Designing a minibinder against an integral membrane protein

The target is an integral membrane protein from Pseudomonadota, or possibly one domain of it.

Target sequence: MKRNFTWLAVALVVFSGGASASEYIFRDLMANTLPSPGCAAEAEAIAKATKPYNINNYSKRFCQTQGYGWYVSEVKDNGKAVCEDCTGADAGKKQCHVEDVVVTCKRLKPGTAGLIPGKS

Starting binder sequence: SKDEFMDFLIEILQEYHPHLYDKFMDEVNKADDEGDEDEDMDERDYRVGREFYEEHKDEILSQ

In silico complex, binder last:
Amino acid sequence: MKRNFTWLAVALVVFSGGASASEYIFRDLMANTLPSPGCAAEAEAIAKATKPYNINNYSKRFCQTQGYGWYVSEVKDNGKAVCEDCTGADAGKKQCHVEDVVVTCKRLKPGTAGLIPGKS
Amino acid sequence: SKDEFMDFLIEILQEYHPHLYDKFMDEVNKADDEGDEDEDMDERDYRVGREFYEEHKDEILSQ
């Protein structure tokens, strides 16, 4: 038993230092979407604003506002719909957006790109 | 896998080809703006990334 443990420890030490791994910096944001275009009955307006495609598209843009290299890692909270009354010819209809979307953004820490083809 | 390819592409562009990274992000954003809401956005991002890589691979892979 002791002999096997010793060999394992020696083998682990031999692997120290030869490969680099990517490192990422993470940042959580909370942000609101813009109102979805157009006015509709409340249920339809909520459905438009909360559509997964809409939330995901906004989340990607939220992360991009943080500067070079920032992109979405995870949507932690899809937020909640907030609606306002339309006016004029659309009186009685709603236009909605989503508030308090929580997104985890990430970017590669400069100088830490992992192993890639054609690089040693 | 698709996730491994996308991470590879993003990392190599961010680190070594910043002008191509900016161009790639513009193409992703354009595809999102013009895209079909019924399409899987991750699948579209992979397709955009794959096409971008093939178009620019000589520059991306050159030393």

All structures and binding outcomes here are computer predictions, not measurements.

Trial 1 makes the swap D32R in the starting binder, the first baseline, and computed binding goes down. D32, in the binder's second helix, forms a salt bridge with the target's K60. Arginine keeps a backbone hydrogen bond to target Y53 but brings a positive charge close to that lysine. Repulsion is the likely cost, even though binder D42 now pairs with K60. The swap is dropped.

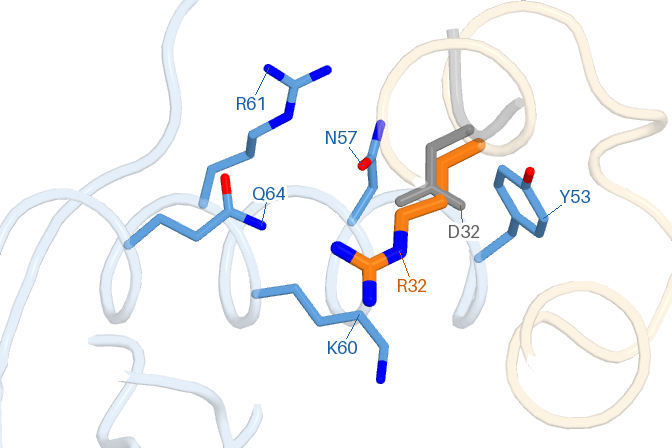
D32R near target Y53, N57, K60, R61 and Q64, with the old side chain gray, the new one orange and target residues blue. These views use one predicted model apiece and draw its polar contacts as dashes; a bond that most other predictions lack is treated as absent in the text.

Trial 2 combines F8L with D32P, and predicted binding is greatly reduced. In the baseline, F8 of the first helix rests against target I116 and P117. The variant cannot be placed reliably, so its contacts are unknown. Proline removes the charge at binder position 32 and may distort the helix, but this trial cannot separate the swaps. Neither is kept.

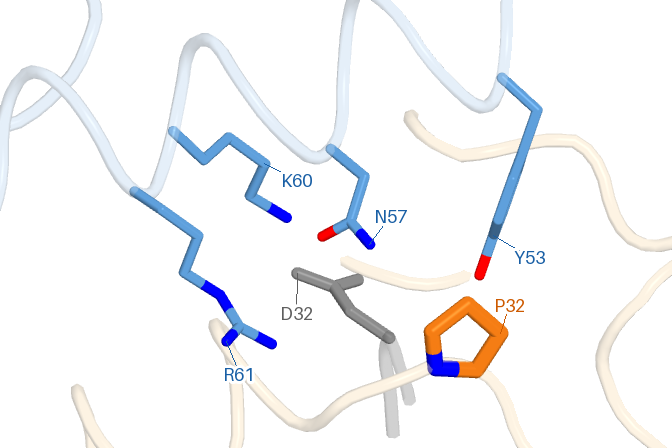
D32P laid onto the baseline pose, beside target Y53, N57, K60 and R61.

Trial 3, I12F with D32L, comes out far behind in the prediction. Binder I12, in the first helix, normally touches target I116. A bulky ring might fit poorly there, and leucine cannot form a salt bridge with target K60, but there is no dependable model of the complex to check either idea. The baseline stands.

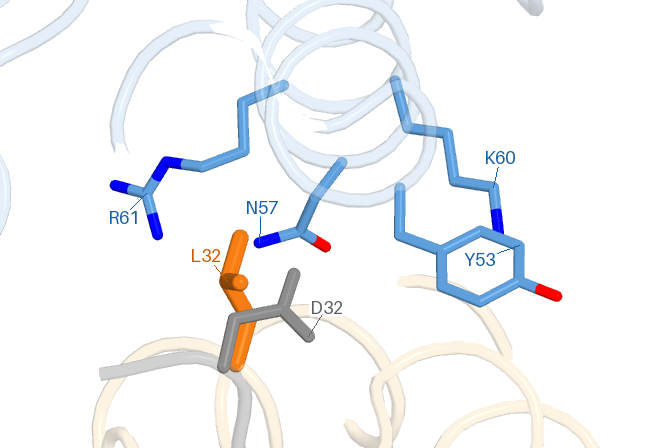
D32L with target Y53, N57, K60 and R61.

Trial 4 makes D32L alone, which is predicted to diminish binding. Leucine lies against target N57 and R61, giving up the salt bridge to K60, and the new contacts apparently do not compensate. The swap is discarded. Because the loss is smaller than in trial 3, I12F probably did additional harm there.

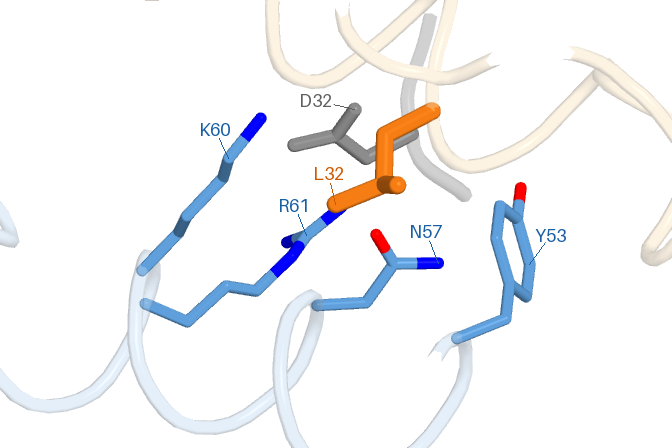
The single swap D32L among target Y53, N57, K60 and R61.

Trial 5 pairs K23L with D45E, and computed binding goes up. Binder position 23, in the second helix, has no lasting target contact before or after. Position 45, in the third, forms a salt bridge with target K60 as either acid. The contacts therefore do not explain the gain, although glutamate has a longer reach and generally suits a helix better than aspartate. Both swaps enter the baseline.

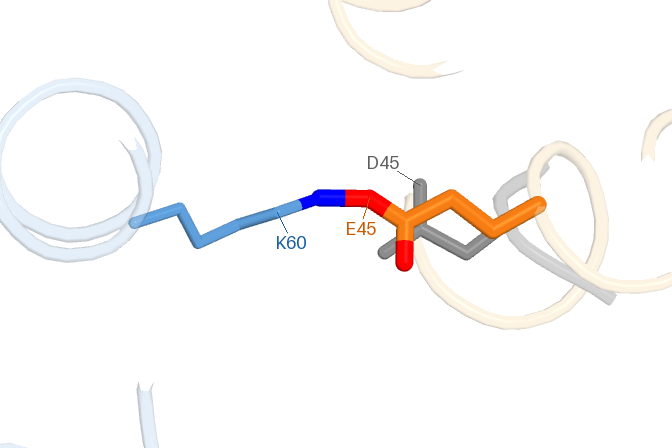
D45E beside target K60.

Trial 6 introduces Q14A and E37P, and predicted binding is greatly improved. In the binder's first helix, Q14 had hydrogen bonds with target Y68 and G69, whereas alanine simply nestles against Y68. In a binder loop, proline gives up the salt bridge from E37 to target K51 but stays against target Y53.

The binder also shifts: its E11 lets go of target S22 and Y24, while its D7 gains a hydrogen bond to Y24 and a salt bridge to target K106. A smaller side chain and a stiffer loop may allow a better seating, though neither swap can be credited alone. Both are carried forward.

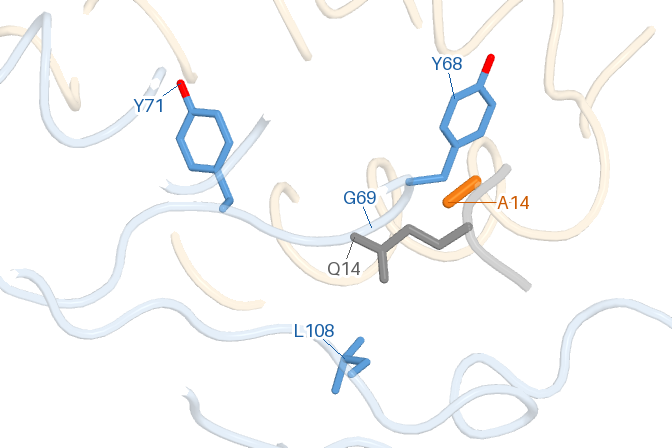
Q14A with target Y68, G69, Y71 and L108.

Trial 7, E4K, is predicted to boost binding. The glutamate, near the start of the binder's first helix, had no consistent partner on the target. Lysine forms a salt bridge with target E23, so the gain plausibly comes from supplying a complementary charge. E4K joins the baseline.

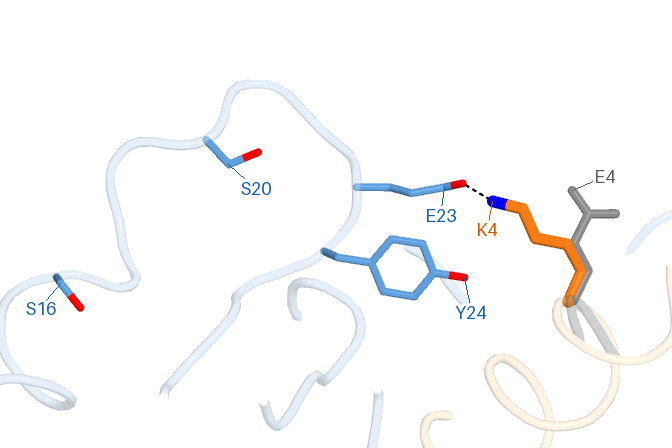
E4K near target S16, S20, E23 and Y24.

Trial 8 combines D7I and N29W, and computed binding drops sharply. In the baseline, binder D7 bonds with target Y24 and K106, while N29 in the binder's second helix hydrogen-bonds to target K60 and Q64. The variant has no trustworthy placement. Putting hydrophobic groups at two well-paired polar sites is a likely cause, but their shares are unknown. Both are rejected.

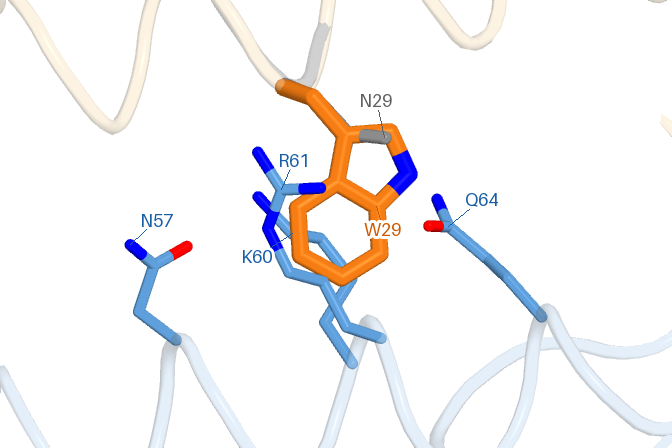
N29W laid onto the baseline pose, with target N57, K60, R61 and Q64.

Trial 9 makes Y21L and comes out behind in the prediction. Y21, in the binder's second helix, lies against target Y68 and G69 and hydrogen-bonds to the G69 backbone. Leucine retains only the Y68 contact, suggesting that the tyrosine's reach and hydroxyl matter. New contacts elsewhere, including binder D22 against Y68, do not make up the difference, and Y21 stays.

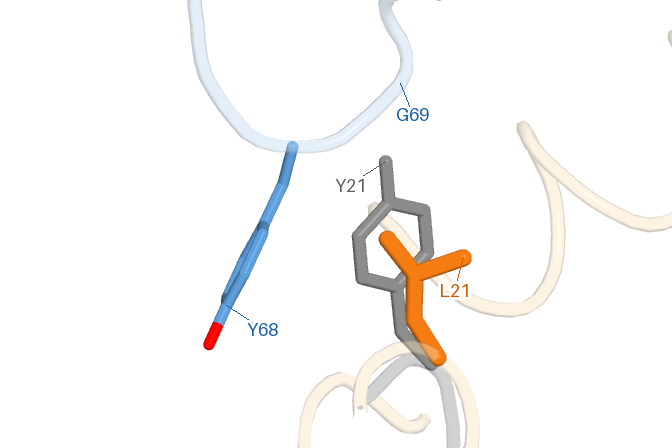
Y21L beside target Y68 and G69, with the old binder laid onto the new pose.

Trial 10 makes Y21V, and predicted binding is strongly reduced. Like leucine, valine touches target Y68 but loses G69. It is shorter still, and its branching near the backbone is less favorable in a helix, which may explain the larger penalty. The baseline keeps its tyrosine.

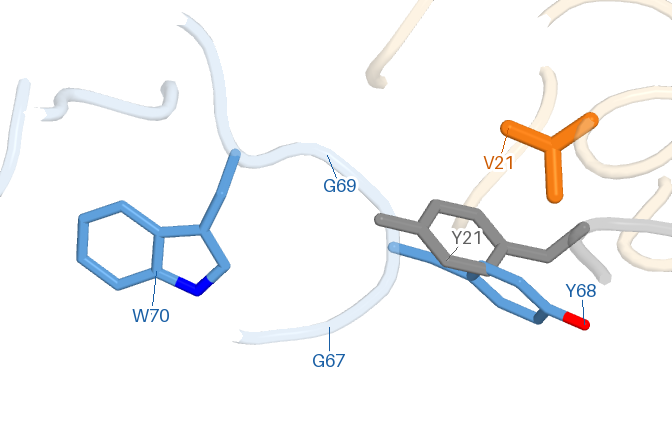
Y21V with target G67, Y68, G69 and W70.

Trial 11, E45M, sends computed binding far down. In the current baseline, binder E45 leans on target Y71 and hydrogen-bonds to it. Methionine finds no stable contact, and the first helix loses interactions too, including the salt bridge from binder D7 to target K106. The polar link at position 45 may thus help seat the whole binder. E45 is retained.

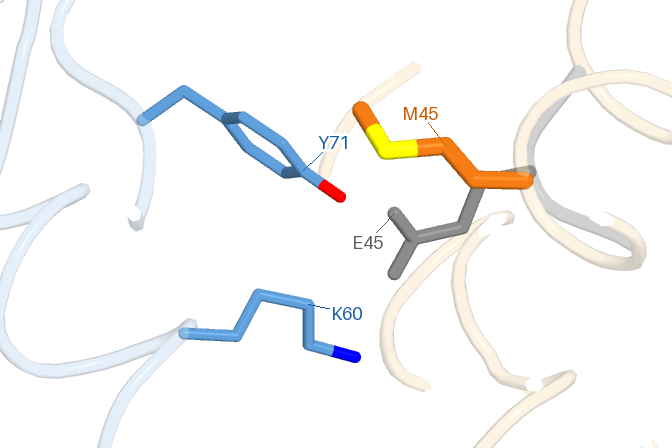
E45M near target K60 and Y71.

Trial 12 joins D32N with G35N and comes out far behind in the prediction. Binder N32 preserves the backbone hydrogen bond to target Y53 but loses the salt bridge to target K60, and binder N29 loses its hydrogen bond to that lysine too. Binder loop position 35 only grazes Y53 either way. The missing charge fits the earlier results, but replacing a flexible glycine could also strain the loop. Neither swap is adopted.

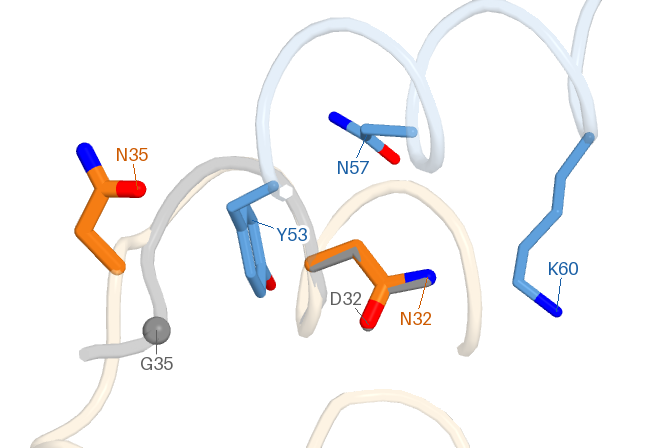
D32N and G35N with target Y53, N57 and K60, the old binder laid onto the new pose.

Trial 13, E11Q with Y21M, is predicted to diminish binding. In the binder's first helix, glutamine remains against target L108 and A113 but lacks the salt bridge that E11 makes with target R107. Methionine, like the other replacements for binder Y21, touches target Y68 and loses G69. Either loss could account for the result, and the baseline stands.

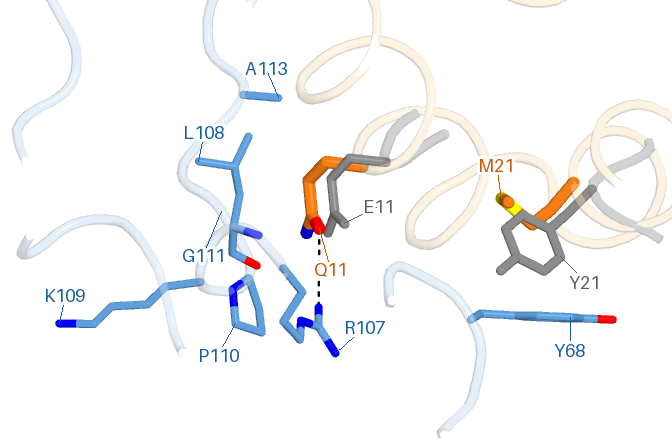
E11Q and Y21M with target Y68, R107, L108, K109, P110, G111 and A113.

Trial 14 makes F8L alone, and predicted binding is essentially unchanged. Binder F8 contacts target L108, A113 and P117, while leucine reaches only L108. The ring's extra contacts seem to add little, which points to D32P as the main problem in trial 2, although that baseline was different. With no clear gain, F8 stays.

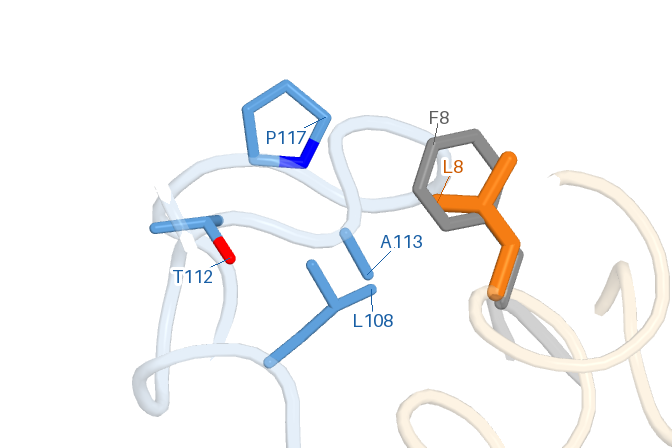
F8L beside target L108, T112, A113 and P117.

Trial 15 pairs D32L with Q63E, and computed binding goes down. Leucine touches target K60 without pairing with its charge, and binder D42 and E45 form salt bridges with it instead. At the binder's C-terminus, Q63 only brushed target K119, and glutamate has no regular contact. Given trial 4, D32L is the likelier cause, and other acids seem unable to stand in for D32. Both swaps are dropped.

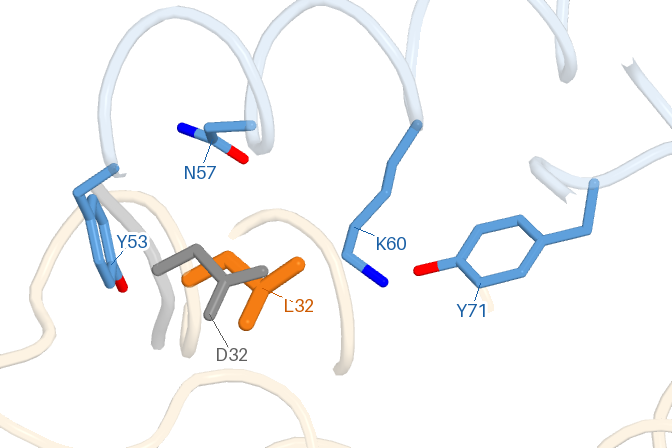
D32L with target Y53, N57, K60 and Y71.

Trial 16 combines F8Q and E45Q and comes out about level in the prediction. Binder Q8 only skims target L108 and A113, again suggesting a tolerant position. Binder Q45 keeps both the hydrogen bond and the close contact with target Y71. Set beside E45M, this suggests that hydrogen bonding matters more here than charge, though the paired swaps could offset each other. The baseline is unchanged.

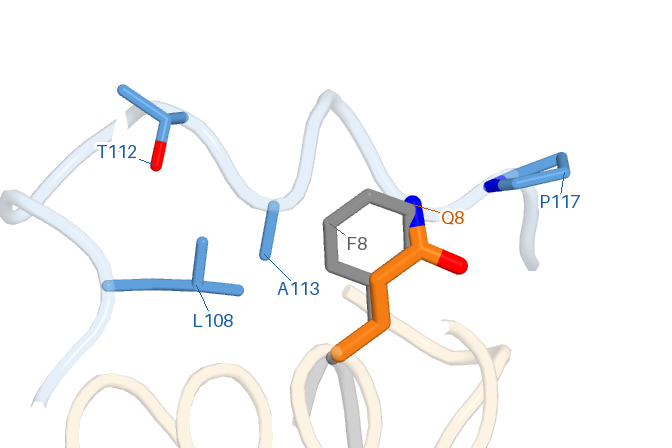
F8Q near target L108, T112, A113 and P117.

Trial 17 makes A14F and E45D, and predicted binding is reduced. Phenylalanine extends the contact at binder position 14 from target Y68 to G69 and L108, while the shorter aspartate loses target Y71. The binder shifts, its D7 leaving target Y24 for Y71 and its E11 returning to target S22 and Y24. This partly reverses the rearrangement of trial 6, perhaps through added bulk, lost reach or both. Neither swap is kept.

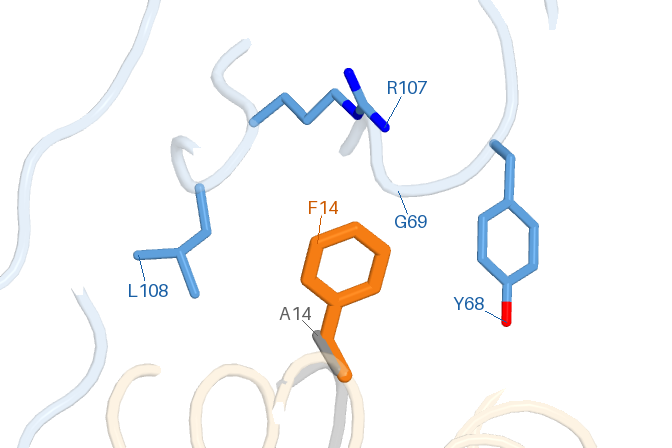
A14F with target Y68, G69, R107 and L108, the old binder laid onto the new pose.

The best design is the baseline established in trial 7, carrying E4K, Q14A, K23L, E37P and D45E. Its predicted binding is greatly improved over the start, and its interface is modelled with confidence.

Final binder sequence: SKDKFMDFLIEILAEYHPHLYDLFMDEVNKADDEGDPDEDMDEREYRVGREFYEEHKDEILSQ

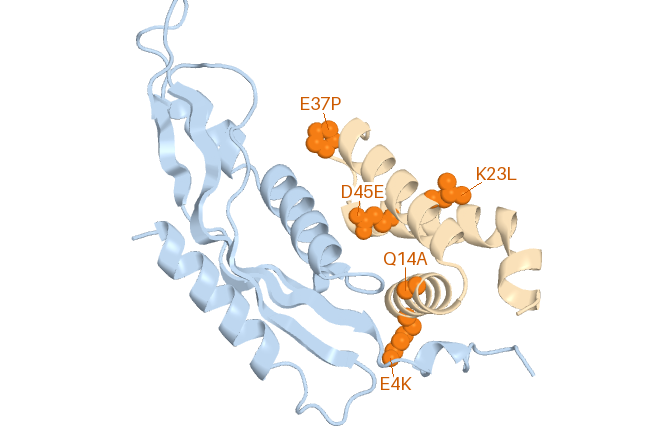
The whole final complex, with the target pale blue, the binder pale orange and side chains that differ from the start as orange spheres.

Against this target, the predictions favor well-placed complementary charges. The clearest cases are lysine at binder position 4, facing target E23, and aspartate at 32, facing target K60. Binder acids D7, E11 and D33 pair with target K106, R107 and R61 respectively, and binder N29 hydrogen-bonds to target K60 and Q64, though none of these four binder residues is tested alone.

Around the target's tyrosines, the predictions favor shape and hydrogen bonding. Binder position 21 does best as tyrosine, spanning target Y68 and the G69 backbone, and position 45 as glutamate or probably glutamine, long and polar enough to bond with target Y71. A small alanine at 14 against target Y68 and a loop proline at 37 against target Y53 are favored as a pair. Binder I12 supplies hydrophobic contact with target A113 and I116, whereas position 8 tolerates smaller side chains.

The changes to avoid, by these predictions, are removing or reversing the charge at binder position 32, putting an aliphatic residue at 21 and using methionine at 45. Evidence from paired swaps also cautions against bulky rings at 12 or 14 and hydrophobic replacements at 7 and 29.